# A two-helix minibinder against a CheX-like domain

A methionine on one of the target's helices lies between a nonpolar patch and a row of acidic side chains, so a binder here meets two kinds of chemistry. The target is a chemotaxis phosphatase CheX-like domain-containing protein from Alphaproteobacteria, and the binder has 70 residues. Nothing here has been made or measured: all structures and binding effects are computed.

Target sequence: MTASGAGMGQGEQNLALDMQLSRDVTIAVCSAMQSTFDVEITPGPFEVGKGMVSLVGDVSGVIGLVQDELEGTMILCLTFDTVRDILPRIVGNSIAVTHEMTVDAVGEITNMIFGQIKTELNGRGYGLKLGIPSVVTGRGHFVSQFHRGPYMIIPFYLEGQLFQVHIVVYGKREVEN

Starting binder: SIKEIIEILIERIEILSKELEEEQKKLREEGDKSSEEGIYRKRVIERLEREMGALVRIIIRLIYELKQNQ

Here is the predicted structure of the unmutated complex.
């Protein structure tokens, strides 16, 4: 292992689903939306839980994450209405939004947001590695998903439209407190 | 410039959007959507939708890259 430098060691900031992580992710998400789309969003209170979770939304971007002794996933859940509100800011109001545009937009928005989360958190010493996002459609009801570790959900509001970031963490060996 | 490229891609989407609307209208007017003509038109519509989606991906990525370099 080679020290990469910057006045801090690898893994100094442990990835735990707590208030500090929530604040850091919220800053990253709000910054990404503002800088890319000139859109101000409002974060809501985060939740932490275990076990079965219901994904709230129609379209989701999913990306794997790795830190030291643990791995996990981050999920960006959007409604079709939210994406349809974003797309005219990109391509103008005269264009009919298609399903394919929505799916491709979610994927790239997810990549953008998760890239910003990586940048923000790694600037604070988390040392995250992120995979390639994939897109899942057809949500709106409880998805039977047993999480081997705890999860965090952070809601955000774009002009009253809800979207959420989910973070699920579990160990390659185990998830510690 | 990256801004000029983004504008060109948006113009391309506008052109594709008009073509898509025209093809969708023709398909709605097709009496038998299972005909060879109807099937071909569905394929054209799918191709246009895929192309528009790909352009949206590129545009979002370019916007993000442009903002990252400020």

Each trial alters the baseline, the best binder so far.

## The face around target Met101 and Glu108

Trial 1 combines Leu20→Ile and Val56→Phe. Binder Leu20 grazes target Thr98, while Val56 rests on target Met101 and Ala105. Predicted affinity after these replacements stands far below that of the baseline. No reliable bound arrangement emerges. A phenyl ring may be too bulky at 56, though either replacement could be responsible.

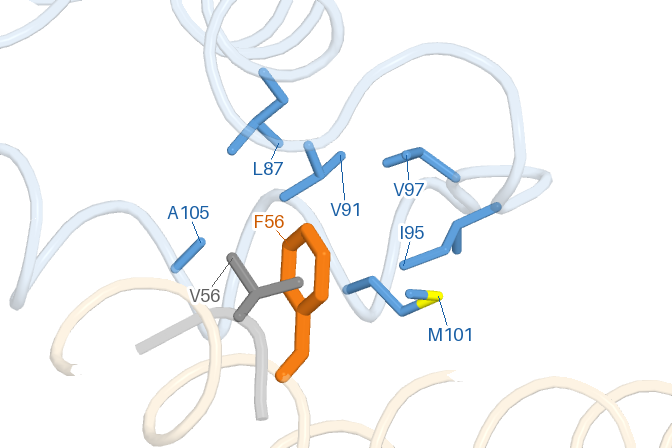
Val56→Phe near target Leu87, Met101 and Ala105, with the old side chain gray, the new one orange and target residues blue. The close-ups each come from a single predicted structure, whose polar contacts are dashed; the text goes by what most predictions agree on, which may be fewer bonds.

Trial 2 makes Arg50→Asp and Arg57→Val. Binder Arg50 brushes target Glu100, and Arg57 lies against target Asp104 and Glu108. With this pair, modelled binding gets worse. Val57 keeps both neighbors but offers them no positive charge, while Asp50 brings a negative charge close to Glu100. Both changes plausibly suit this acidic surface poorly.

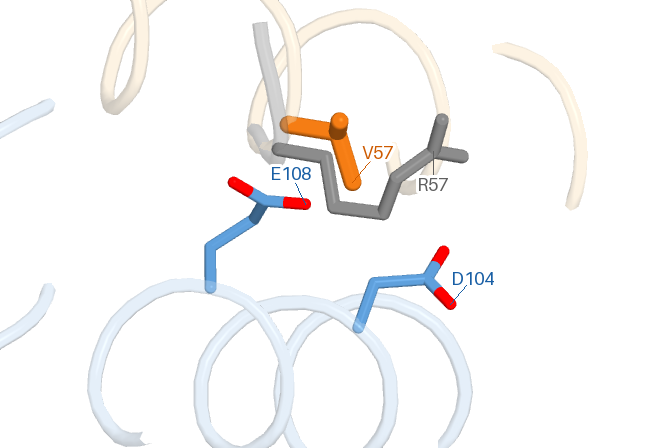
Arg57→Val beside target Asp104 and Glu108.

Trial 3 pairs Ile13→Arg, at a residue touching target Ile95, with Arg57→His, opposite the target's acids. The predicted effect on binding is severely detrimental. The complex is too uncertain to assign contacts. Arginine may be ill suited to a nonpolar neighbor, and histidine is shorter than arginine and usually uncharged.

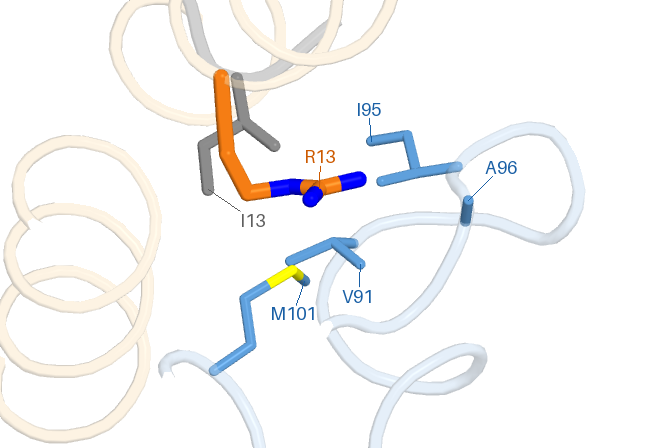
Ile13→Arg laid onto the earlier design's pose, near target Val91, Ile95 and Met101.

Trial 4 makes Arg57→Tyr and Ile60→Arg. Binder Arg57 faces the same acids, while Ile60 nestles among target Phe37, Ile90, Ala105 and Glu108. If you make both replacements, expected binding goes down sharply. The model finds no dependable placement. Moving the positive charge from 57 to 60 may leave it in a largely nonpolar hollow.

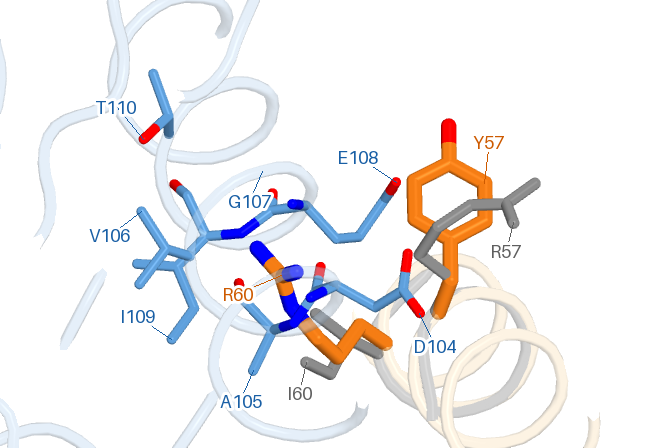
Ile60→Arg and Arg57→Tyr laid onto the earlier design's pose, near target Asp104, Ala105 and Glu108.

## The target's Ile95 loop and the hollow by Ile90

Trial 5 introduces Ile13→Leu and Ser17→Asn, at two binder residues that touch target Ile95. Introducing them increases predicted affinity, and both enter the baseline. Leu13 now also reaches target Val91. Asn17 keeps the Ile95 contact and hydrogen-bonds to the backbone of target Ser94 and Ala96, while binder Tyr64 gains a hydrogen bond to target Gln116. The longer amide probably helps secure the loop, but the two replacements share the credit.

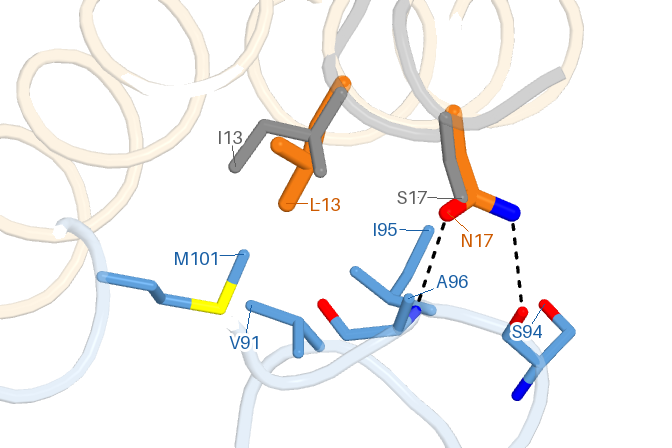
Ser17→Asn and Ile13→Leu beside target Val91, Ser94, Ile95 and Ala96.

Trial 6 makes Arg57→Glu and Ile60→Val. In this baseline, binder Arg57 forms a salt bridge with target Asp104, and Ile60 occupies the hollow. Computed affinity afterward stands far below the baseline's. No trustworthy complex results. Glutamate would turn attraction into repulsion, and valine would fill less of the hollow.

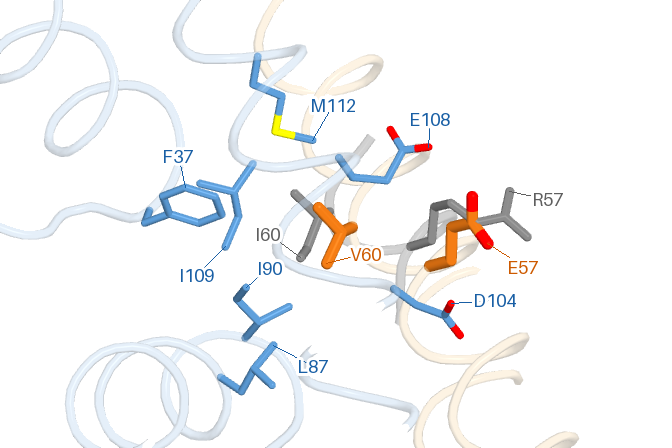
Ile60→Val and Arg57→Glu near target Phe37, Ile90, Asp104 and Glu108.

Trial 7 is Ile63→Val alone, at a residue resting on target Thr36 and Ile90. Here predicted binding gets better, and the replacement is kept. Val63 retains both contacts. Binder Val56 and Ile60 now reach target Leu87, and Tyr64 meets target Ala32, which suggests that removing one methyl group lets the helix settle closer.

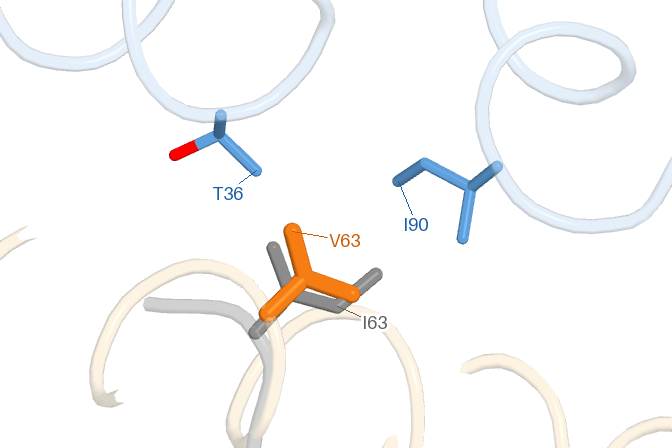
Ile63→Val beside target Thr36 and Ile90.

Trial 8 combines Asn17→Phe with Ile60→Val. Binder Asn17 bonds to the target's loop backbone, and Ile60 sits in the hollow, which now includes target Leu87. The modelled effect on binding is strongly detrimental. Phe17 touches target Ile95 and Ala96, but its ring cannot make those hydrogen bonds. Val60 loses target Phe37, Leu87 and Ala105, and binder Tyr64 loses its bond to target Gln116. New hydrogen bonds from binder Glu14 and Lys67 apparently fail to compensate.

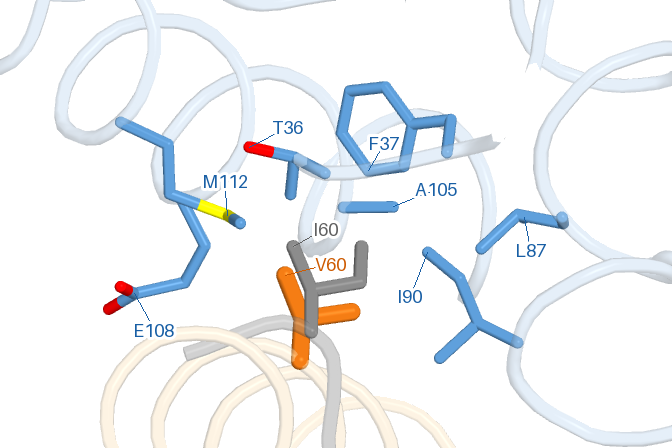
Ile60→Val among target Phe37, Leu87, Ile90 and Ala105.

Trial 9 makes Leu13→Phe and Arg57→Glu. Binder Leu13 contacts target Val91 and Ile95, and Arg57 lies along target Glu108. If you make this pair, predicted binding drops steeply. The binder's position becomes uncertain. Charge reversal at 57 could suffice to explain this, so little is learned about phenylalanine at 13.

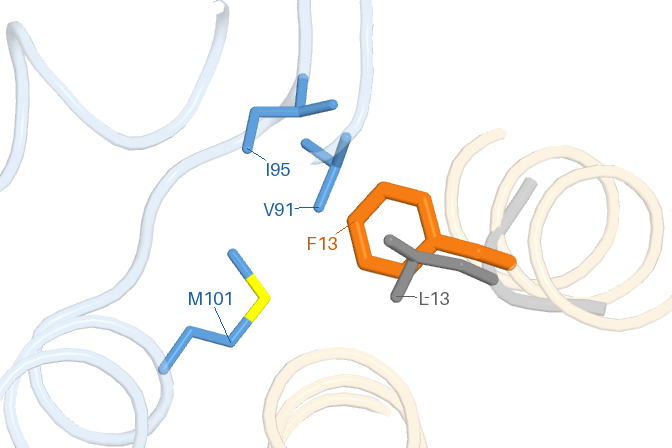
Leu13→Phe near target Val91, Ile95 and Met101.

## The rims and the acidic row

Trial 10 pairs Glu49→Leu with Gly53→Glu. Binder Glu49 touches target Glu100, while Gly53 skims target Glu100, Met101 and Asp104. Introducing these replacements greatly decreases computed affinity. No credible binding mode appears. A likely difficulty is that Glu53 puts bulk and negative charge next to the target's acids.

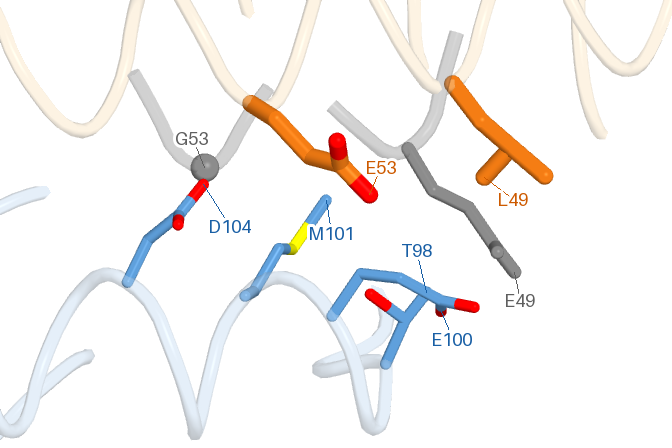
Gly53→Glu and Glu49→Leu near target Thr98, Glu100, Met101 and Asp104.

Trial 11 is Gln68→Lys, at a residue in light contact with target Ser35 and Gln116. Predicted affinity after this replacement stands below that of the baseline. Lys68 finds no steady partner, binder Val56 and Ile60 lose target Leu87, and Val63 loses target Thr36. The helix may shift, but the contacts do not reveal why.

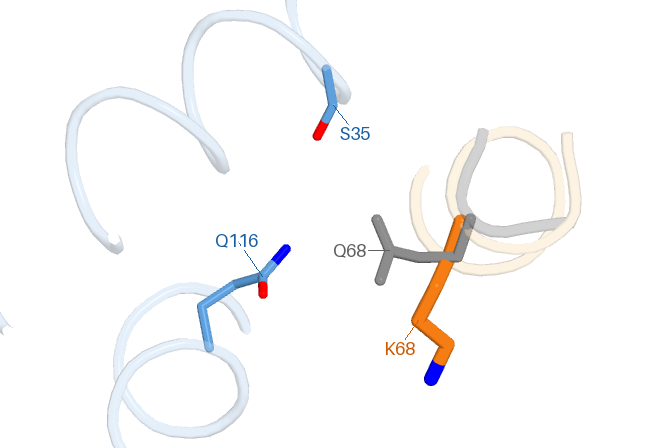
Gln68→Lys near target Ser35 and Gln116.

Trial 12 makes Ile10→Tyr, where the old side chain only grazes target Ile90 and Val91. Modelled binding stays about where it was, and the baseline is retained. Tyr10 leans on Ile90 and hydrogen-bonds to its backbone. However, binder Glu14, Val56 and Ile59 lose contact with target Ile95, Leu87 and Val91 respectively, so gains and losses seem to cancel.

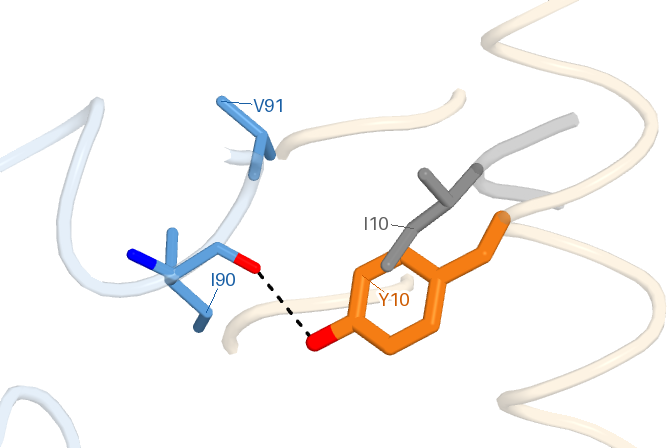
Ile10→Tyr beside target Ile90 and Val91.

Trial 13 combines Met52→Arg and Ala54→Ser. Binder Met52 lies on target Met101, and Ala54 just reaches target Asp104. The expected effect on binding is heavily detrimental. Arg52 still touches Met101 and hydrogen-bonds to target Thr98, but Ser54 holds no lasting contact. Binder Asn17 loses its bond to target Ser94, and Val56 leaves target Leu87. A charged group beside Met101 may disturb the neighboring fit.

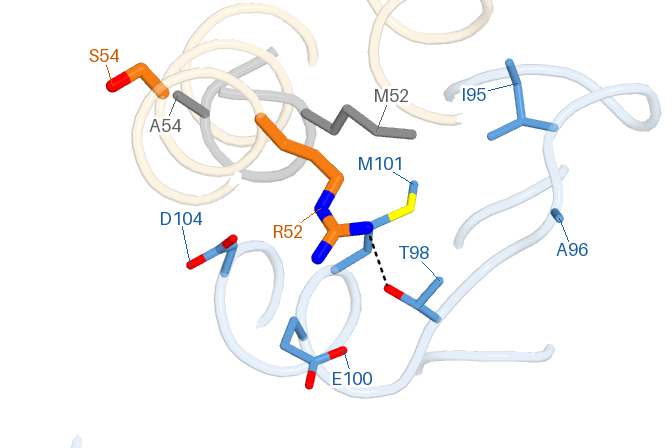
Met52→Arg and Ala54→Ser near target Thr98, Met101 and Asp104.

Trial 14 is Arg57→Ile alone, opposite target Glu108. If you make this replacement, predicted binding goes down drastically. No convincing complex remains. With no accompanying change, the loss belongs to position 57, probably because a long, positive side chain suits the acidic row. Why valine is less disruptive in trial 2 is unexplained.

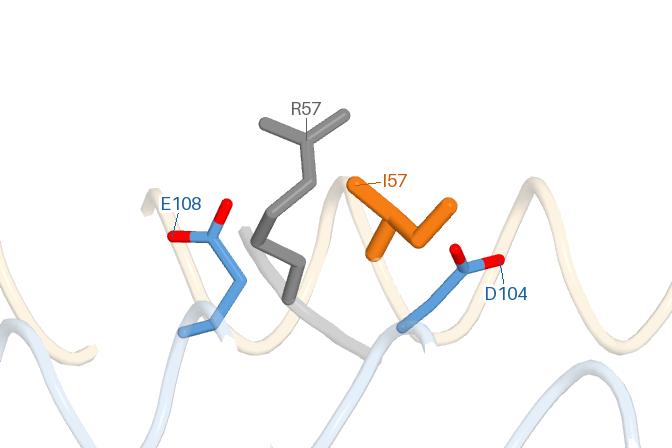
Arg57→Ile near target Asp104 and Glu108.

Trial 15 makes Glu49→Lys and Gly53→Ser, both at residues bordering target Glu100. Introducing them decreases modelled affinity. Lys49 touches target Thr98 and forms no salt bridge. Ser53 hydrogen-bonds to the Glu100 backbone and presses on target Asp104, yet binder Val56 and Ile60 lose target Leu87, and Tyr64 loses target Ala32. Even a small side chain at 53 may hold the helices apart.

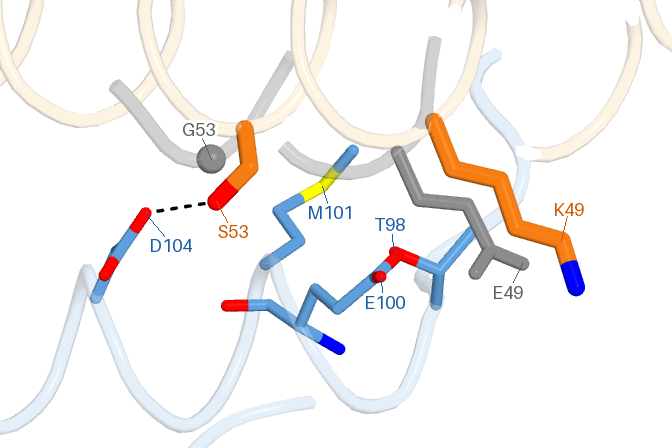
Gly53→Ser and Glu49→Lys near target Thr98, Glu100 and Asp104.

Trial 16 pairs Ile10→Leu with Leu20→Tyr. Binder Ile10 lightly touches target Ile90 and Val91, and Leu20 brushes target Thr98. Computed affinity after these replacements stands above that of the baseline, and both are kept. Leu10 settles on Val91, and Tyr20 covers target Ala96 and Thr98. Firmer contact along the first helix seems to outweigh binder Ile59 losing Val91 and Ile60 losing target Leu87, though neither replacement is tested alone.

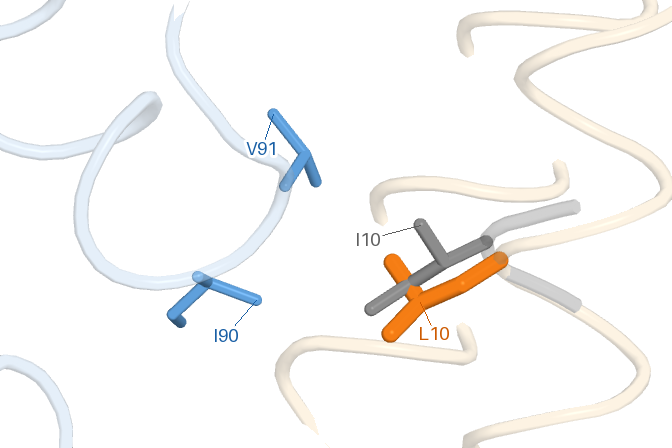
Ile10→Leu beside target Ile90 and Val91.

## The whole interface

The best design overall carries Ile10→Leu, Ile13→Leu, Ser17→Asn, Leu20→Tyr and Ile63→Val. Its interface is modelled with confidence, and its predicted binding is far better than the starting binder's.

Final binder: SIKEIIEILLERLEILNKEYEEEQKKLREEGDKSSEEGIYRKRVIERLEREMGALVRIIIRLVYELKQNQ

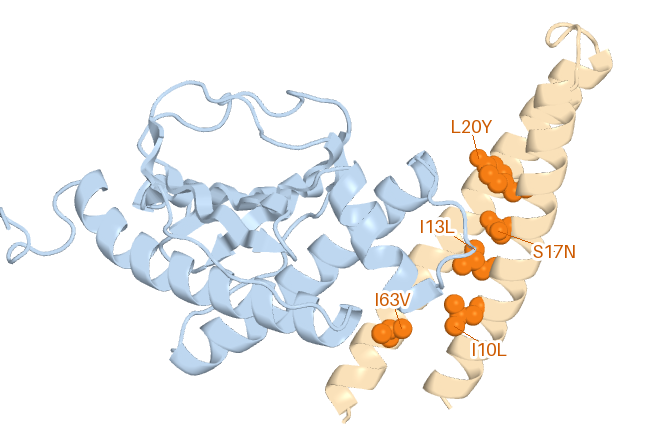
The final complex, with the target pale blue, the binder pale orange and side chains that differ from the start as orange spheres.

On the binder's first helix, the predictions favor leucines at 10 and 13 against target Val91 and the adjoining Ile95, asparagine at 17 to bond with the loop backbone, and tyrosine at 20 over target Ala96 and Thr98.

On the second helix, they favor a nonpolar strip: Met52 and Val56 on target Met101, Ile60 in the hollow by target Phe37 and Ala105, and the smaller Val63 on target Thr36. Binder Arg57 and Arg61 supply salt bridges to target Asp104 and Glu108. At the rim, binder Tyr64 and Gln68 hydrogen-bond to target Gln116, and Lys67 pairs with target Asp38.

The predictions argue most directly against isoleucine in place of Arg57 and, less strongly, lysine in place of Gln68. Paired replacements also caution against other changes at 57, added negative charge facing the acidic row, charge or extra bulk in the nonpolar strip, shortening Ile60, and any side chain at 53. They favor a new hydrogen bond only when the surrounding fit is preserved.